Designing a minibinder against a YlbF family regulator

The surface this binder covers on its target, a YlbF family regulator from Clostridia, runs across several helices and onto a loop near the C-terminus. It mixes hydrophobic patches with polar and charged groups. The binder has 63 residues and meets it with two helices. All structures and affinities described here are computed predictions, with no experimental measurements behind them.

Target sequence: METINRNIHMLIQSVKKSSVYKEYRLQEQILNQNQELAQRVRQFRSENFCLQNEEDRGRMFQLADKLSRESAELRRNPQVNAYLDAELALCRMMQRICRMLTEGIEMDIPPLG

Starting binder: MVEEIEKIRKEADEAAEKLKKFLLKLVGGDDEEEVELIEKLAKLLKNIVFKYYIYQFFDKLNS

Computed backbone of the complex, before any changes:
């Protein structure tokens, strides 16, 4: 466990030193200097969470259509576009780390669903 | 549109469940605090995967 814990710590430090994480934190800081704009982005992200959990197909369609339009409108602002791109890059890196862990260590795990 | 969103949700659920099962097997599942942390991490991954694909889906719709 001690060796595994040390390597996990080093991985976290590597992520924090990466340009992806630094860009995300920089863009987060810049966005938060404009409280009104930051609130609009928070609302957009909150509504995407609602879409993730919506079970009614009619409401899913209406919400997705609304959010697609809101995404386009928000991204016309260069600060919002830079923030969302940085967030996506961080999401991509996190997914890659998780994939490498689960694929690199072979375990008999039953498939989901 | 709805079908694609459902596929994205399923992808997120599968990634999260795969990570959860992997970590529970690794730590044994006896410690309630560790189980709670693993469940929070799996939920975080589910949200990350959904966000990643849904933003790309919106970009495709707007291109």
């Amino acid at each position: 466990m001690e060796t595994i814990n040390r390597n996990i710590h080093m991985l976290i430090q590597s992520v924090k030193k990466s340009s992806v994480y630094k860009e995300y934190r920089l863009q987060e800081q810049i966005l938060n200097q404009n409280q009104e704009l930051a609130q609009r982005v928070r609302q957009f992200r909150s509504e995407n969470f609602c879409l993730q959990n919506e079970e009614d197909r009619g409401r899913m369609f209406q919400l997705a259509d609304k959010l697609s339009r809101e995404s386009a409108e928000l991204r016309r602002n260069p600060q919002v576009n830079a923030y969302l791109d940085a967030e996506l890059a961080l999401c991509r890196m996190m997914q890659r780390i998780c994939r490498m862990l689960t694929e690199g260590i072979e375990m008999d795990i039953p498939p989901l669903g | 549109m709805v079908e694609e969103i459902e596929k994205i949700r399923k992808e997120a659920d599968e990634a999260a469940e795969k990570l959860k099962k992997f970590l529970l097997k690794l730590v044994g599942g006896d410690d309630e605090e560790e189980v709670e942390l693993i469940e929070k991490l799996a939920k975080l991954l589910k949200n990350i995967v959904f966000k990643y694909y849904i933003y790309q889906f919106f970009d495709k719709l707007n291109s």

Each variant is made from the parent, the best design so far, and compared with it. Target residues are identified as such, and all others belong to the binder.

1. What does E6L/R9Q do in the first helix? E6 forms a salt bridge with target R57 and rests on target M60, while R9 hydrogen-bonds to the target backbone at L51, Q52 and E54. Result: Predicted affinity is higher, and this variant becomes the parent. L6 gives up the salt bridge but stays against target M60, and Q9 keeps the backbone bonds. Leucine may suit the methionine better, and glutamine may benefit from bonding without a charge, but their effects cannot be separated.

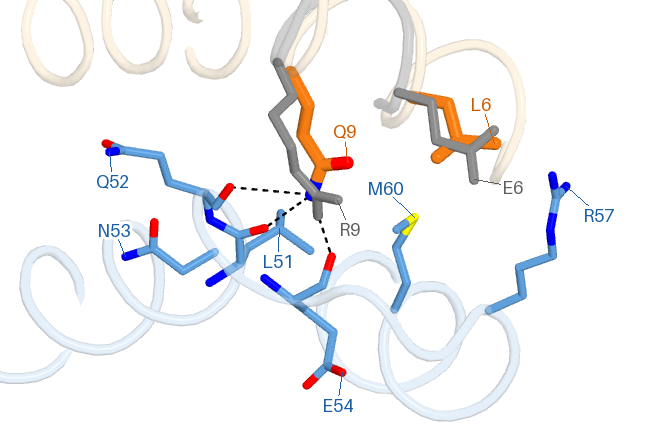
E6L and R9Q, with old side chains in gray, new ones in orange and target residues, including L51, Q52, E54, R57 and M60, in blue. Only one of the repeated predictions is pictured each time, with dashes for its possible hydrogen bonds; the text goes by what most predictions agree on, which may be fewer bonds.

2. How does I5F/E14Q/Y52S fare? I5 sits against target L51, M60 and A64, E14 grazes target L112, and Y52 lies on target L88, R92 and Q95. Result: Predicted affinity is much lower. F5 loses target L51, S52 has only a hydrogen bond to target Q95, and contacts from M1 and D59 disappear. Crowding at position 5 and removal of the ring at 52 are both plausible causes.

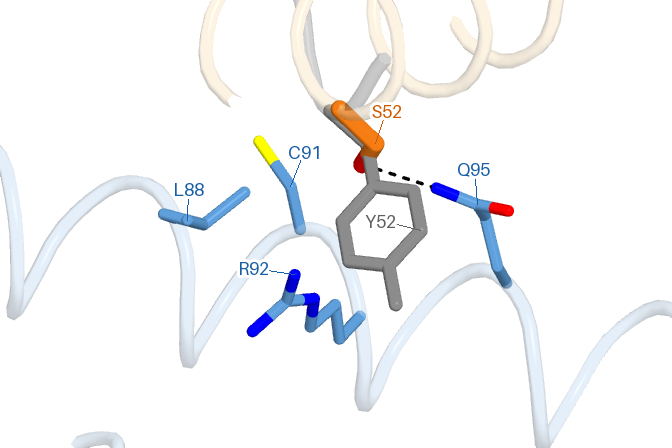
Y52S beside target L88, C91, R92 and Q95.

3. What follows from I5V/K21S/Y55R? I5 touches target L51, M60 and A64, and K21 touches target I109 and L112. Y55 contacts target F44, L84 and L88 and hydrogen-bonds to target E87. Result: There is little change in predicted affinity, so the parent stays. V5 retains target L51 and M60, while S21 makes only faint contact. R55 gains a salt bridge to target D85, which may offset lost packing and the nearby positive charge of target R75.

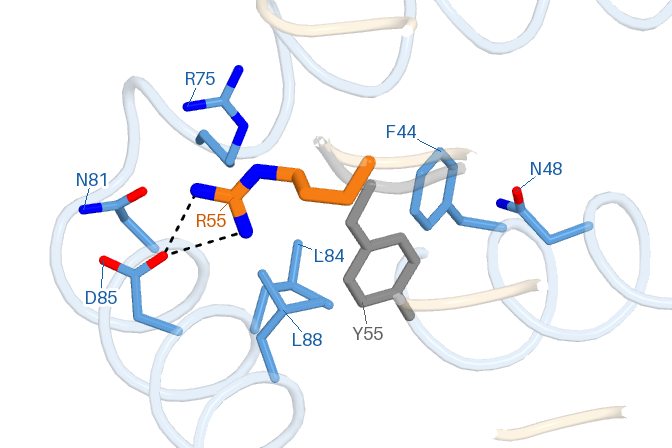
Y55R with target F44, R75, L84, D85 and L88.

4. What about E17D/K46M/F58L? E17 brushes target L112, K46 leans on target Q52, and F58 sits among target F44, L67, S68 and S71. Result: The variant has lower predicted affinity. D17 and M46 make little or no contact, and L58 loses target S71, although its backbone bonds to target S68. Leucine may fill this site less well than an aromatic ring.

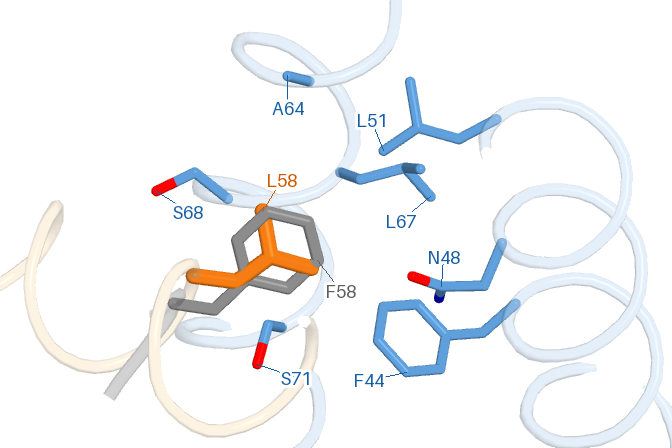
F58L among target F44, L67, S68 and S71.

5. Does Q9R/K25D/L26M change things? Q9 bonds to the target backbone at L51, Q52 and E54. K25 rests on target M107 and bonds to the backbone of target D108, while L26 grazes target M107. Result: Predicted affinity ends up far lower. R9 and M26 keep similar contacts, but D25 loses those of lysine and only skims target I109 and P110. Repulsion between D25 and target D108 is a reasonable suspect, and restoring arginine at 9 may contribute.

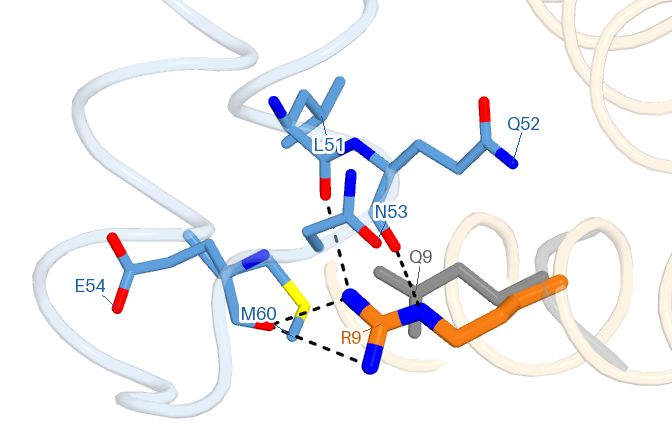
Q9R beside target L51, Q52, N53 and E54.

6. What happens with F22I/I48F? F22 lies against target T102, I105, M107 and I109, and I48 against target C91, M94 and Q95. Result: Predicted affinity is about level with the parent's. I22 keeps target T102 and I109, F48 keeps target C91 and M94, and L19 now reaches target T102. Both sites seem to accept another hydrophobic shape, though opposing effects could be cancelling.

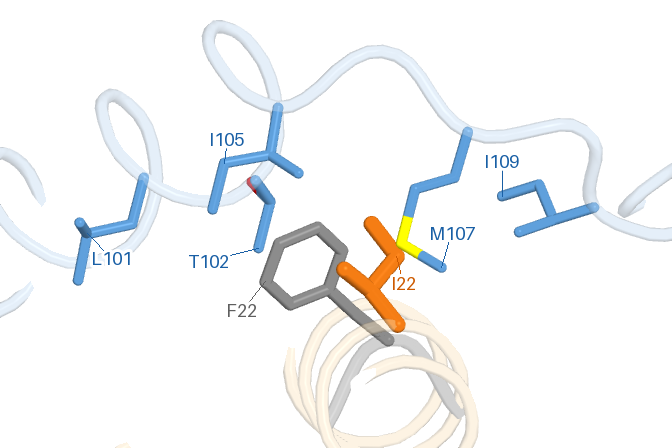
F22I with target T102, I105, M107 and I109.

7. How does K21I/K46Q/I48S compare? K21 contacts target I109 and L112, K46 meets target Q52, and I48 covers target C91, M94 and Q95. Result: Predicted affinity is essentially unchanged. I21 and Q46 keep the same partners. S48 loses target M94 but hydrogen-bonds to target Q95 and the backbone of target C91, which may compensate for its smaller hydrophobic surface.

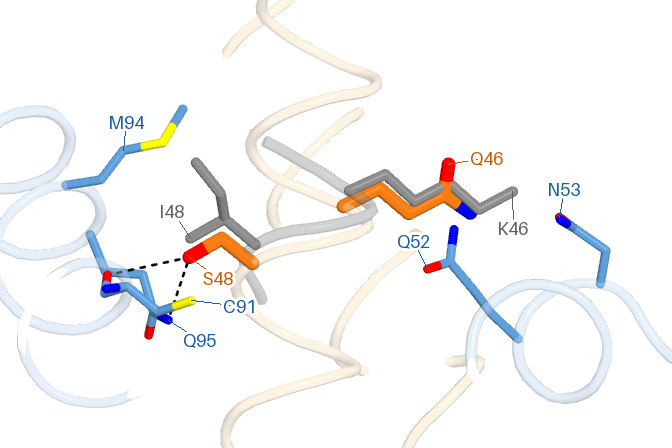
I48S and K46Q near target Q52, C91, M94 and Q95.

8. What does K21Q/L26I/N47T bring? K21 lies on target I109 and L112, L26 skims target M107, and N47 hydrogen-bonds to target Q52. Result: Parent and variant have similar predicted affinity. Q21 largely withdraws from the target loop, I26 settles against target M107, and T47 keeps the hydrogen bond. The threonine hydroxyl appears able to stand in for the asparagine amide.

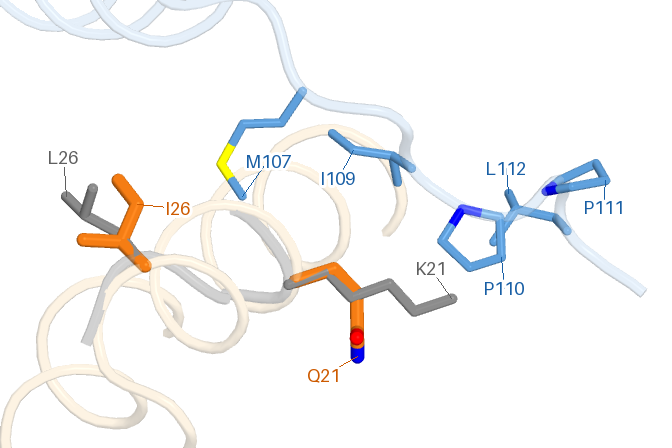
K21Q and L26I along target M107, I109 and L112.

9. What is the effect of E17Q/K25A/K46R? E17 grazes target L112, K25 contacts target M107 and the backbone of target D108, and K46 touches target Q52. Result: Predicted affinity holds steady. Q17 and R46 make only glancing contact, and A25 stays on target M107 without the backbone hydrogen bond. That bond looks dispensable, suggesting that any harm from K25D came more from adding aspartate than from removing lysine.

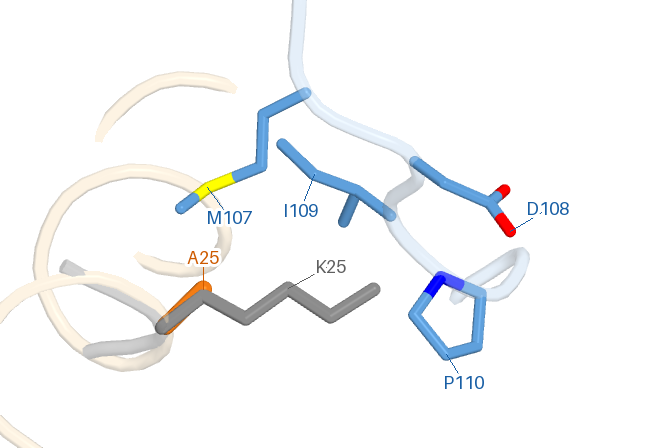
K25A beside target M107, D108, I109 and P110.

10. Where does I5H/F58I lead? I5 nestles against target L51, M60 and A64, and F58 against target F44, L67, S68 and S71. Result: Predicted affinity is much lower. The binder cannot be placed reliably on the target, so its new contacts are unknown. Polar histidine may be a poor match for the hydrophobic patch, and branched isoleucine a poor replacement for a flat ring.

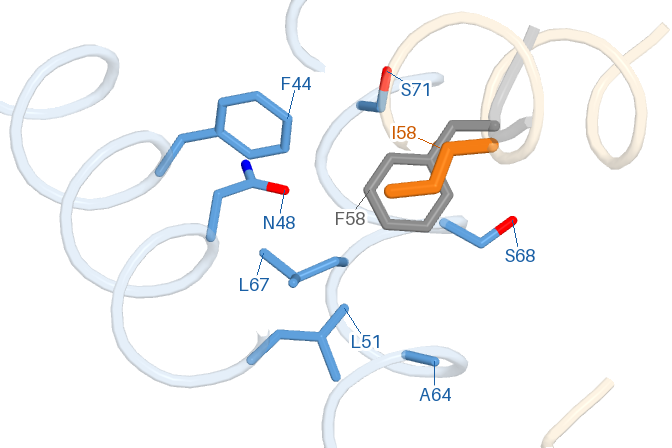
F58I with target F44, L67, S68 and S71.

11. What comes of F22Q/K46Y/F58L? F22 covers target T102, I105, M107 and I109, K46 meets target Q52, and F58 contacts target F44, L67, S68 and S71. Result: This combination gives far lower predicted affinity. Q22 loses target I105, Y46 stays on target Q52, and L58 trades target S71 for target A64. The drop exceeds that of variant 4, which shares F58L, perhaps because polar glutamine now faces a largely hydrophobic surface.

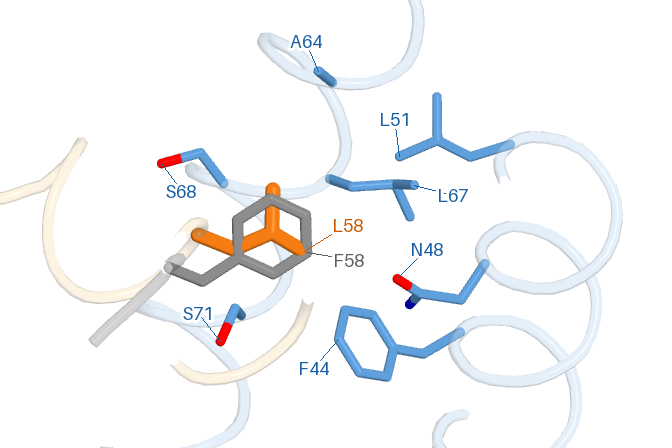
F58L near target F44, A64, L67, S68 and S71.

12. How does N47T/Y53N/F58Y fare? N47 bonds to target Q52, Y53 brushes target Q95, and F58 sits among target F44, L67, S68 and S71. Result: Predicted affinity is higher, making this the new parent. T47 keeps its bond, and N53 has no lasting target contact. Y58 preserves the ring's packing and adds a hydrogen bond to target N48. That bond is a likely source of the gain, though no variant tests F58Y alone.

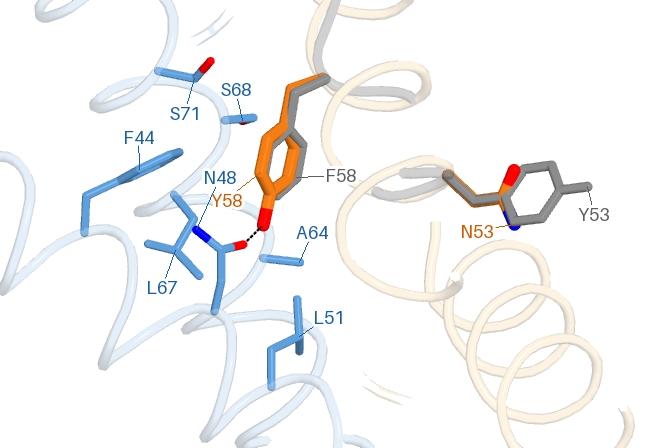
F58Y and Y53N, with target F44, N48, L67, S68 and S71.

13. What does V2W/L26Y/K46Q do? V2 touches target R57 and F61, L26 grazes target M107, and K46 rests on target Q52. Result: Predicted affinity is much lower than the parent's. W2 loses target F61, and its neighbor M1 loses target A64. Y26 lies against target M107, while Q46 makes only light contact. K46Q was tolerated in variant 7, so excess bulk at 2 or 26 is the likelier cause.

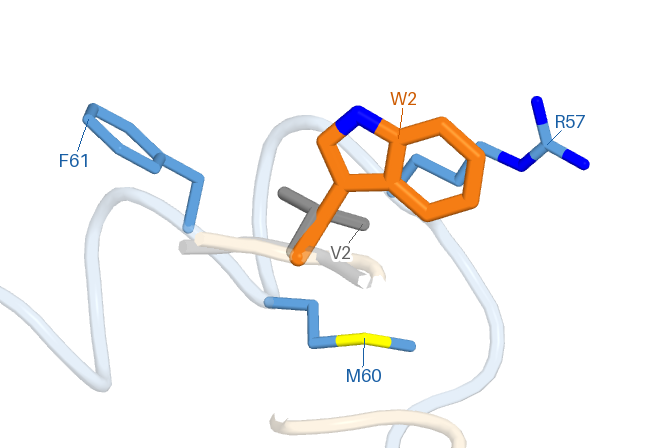
V2W beside target R57, M60 and F61.

14. Does K21S/E36K make a difference? K21 lies on target L112, while E36 has no consistent target contact. Result: Predicted affinity stays about the same. S21 only skims target I109, and K36 remains off the interface. The long side chain at 21 probably contributes little.

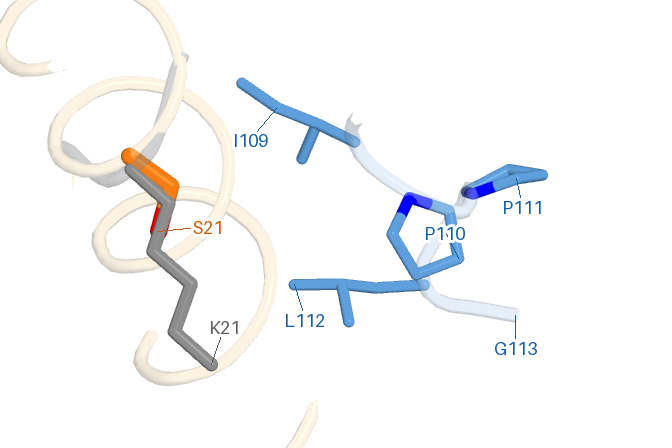
K21S alongside target I109, P110, P111 and L112.

15. And E11K/K21S/K46R? E11 has no regular partner on the target, K21 contacts target L112, and K46 contacts target Q52. Result: No clear shift appears in predicted affinity. K11 stays off the interface, S21 brushes target I109 and L112, and R46 brushes target Q52 and N53. These loosened contacts appear to be peripheral.

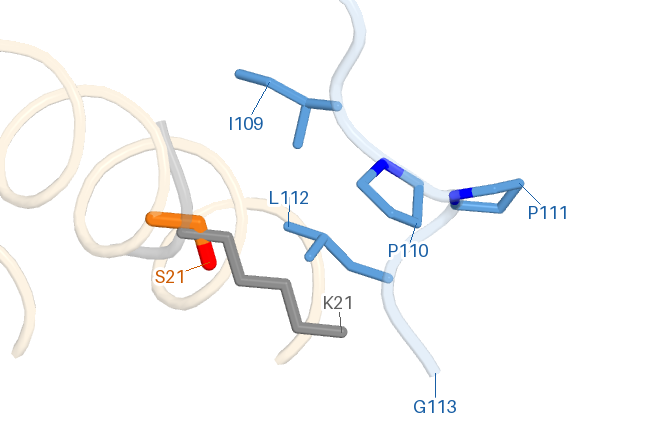
K21S with the target loop from I109 to G113.

16. What happens with M1W/V2I/K46R? M1 lies on target F61, A64 and D65, V2 on target R57 and F61, and K46 on target Q52. Result: Predicted affinity comes out lower. W1 and I2 keep the same partners, and R46 hydrogen-bonds to target N53, so the contacts do not explain the drop. Because K46R was tolerated earlier, suspicion falls on the larger N-terminal side chains.

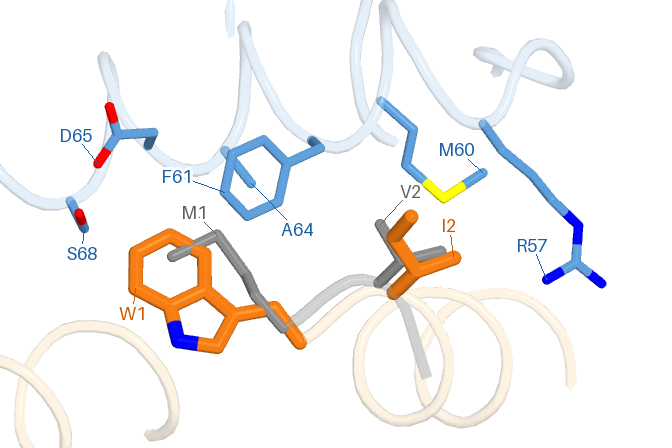
M1W and V2I with target R57, F61, A64 and D65.

17. What does E11K/K21S do as a pair? E11 makes no lasting target contact, and K21 leans on target L112. Result: The variant roughly matches the parent in predicted affinity. K11 remains unengaged, S21 touches target L112 this time, and K25 reaches target P110. This fits the idea that neither substituted position is demanding.

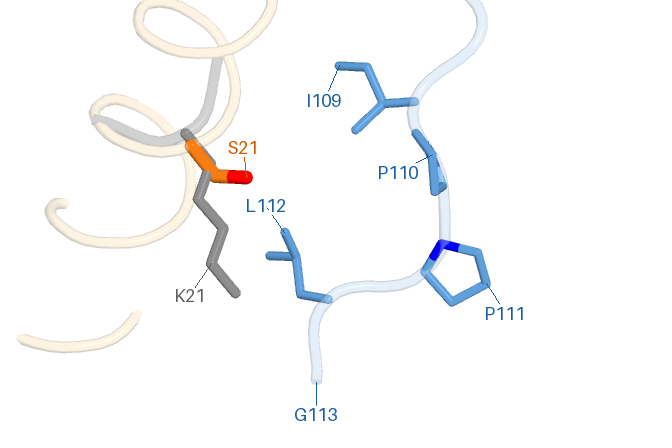
K21S near target I109, P110 and L112.

18. How does L6Y/Y52R compare? L6 rests on target M60, and Y52 on target R92. Result: The pair gives lower predicted affinity. Y6 only grazes target M60. R52 stays against target R92 and hydrogen-bonds to target Q95, which I48 no longer touches. Poorer packing at 6 and neighboring positive charges at 52 could each contribute.

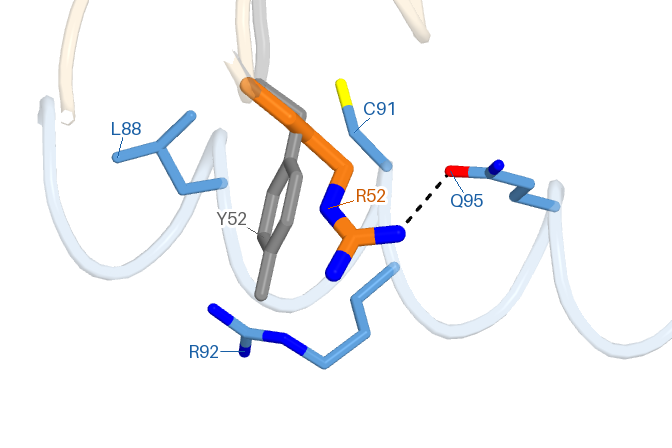
Y52R beside target L88, C91, R92 and Q95.

The best design overall is variant 12, which carries E6L/R9Q/N47T/Y53N/F58Y. Its predicted affinity is much higher than the starting binder's, and its interface is modelled with confidence.

Final binder: MVEEILKIQKEADEAAEKLKKFLLKLVGGDDEEEVELIEKLAKLLKTIVFKYNIYQFYDKLNS

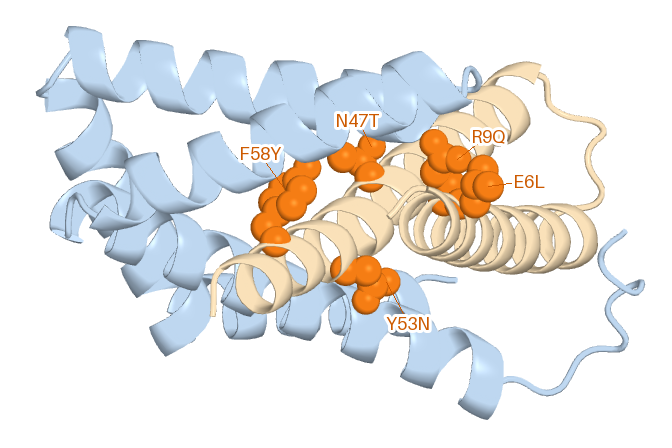
The final complex, with the target in pale blue, the binder in pale orange and side chains that differ from the start as orange spheres.

What does this target want from a binder? Every variant combines substitutions, so preferences at single positions are inferences. At the binder's N-terminus, the predictions favor hydrophobic side chains of modest size: M1, V2, I5 and L6 cover the patch around target L51, M60, F61 and A64. Valine is tolerated at 5, but every variant with an aromatic ring at one of these positions has lower predicted affinity. Nearby, neutral Q9 supplies hydrogen bonds to the target backbone.

On the second helix, the predictions favor an aromatic ring at 58, especially tyrosine, which packs against target F44 and L67 while bonding to target N48. They also favor keeping tyrosine at 52 against target R92, and a small polar residue at 47 to bond with target Q52. Positions 48 and 55 pack against the target too, yet accept polar replacements that form new hydrogen bonds or a salt bridge. Toward the target's C-terminal loop, a hydrophobic residue at 22 is preferred, while positions 11, 21, 36 and 46 appear permissive.

Besides extra bulk at the N-terminus, the predictions argue against leucine or isoleucine at 58, serine or arginine at 52, glutamine at 22, and aspartate at 25 near target D108.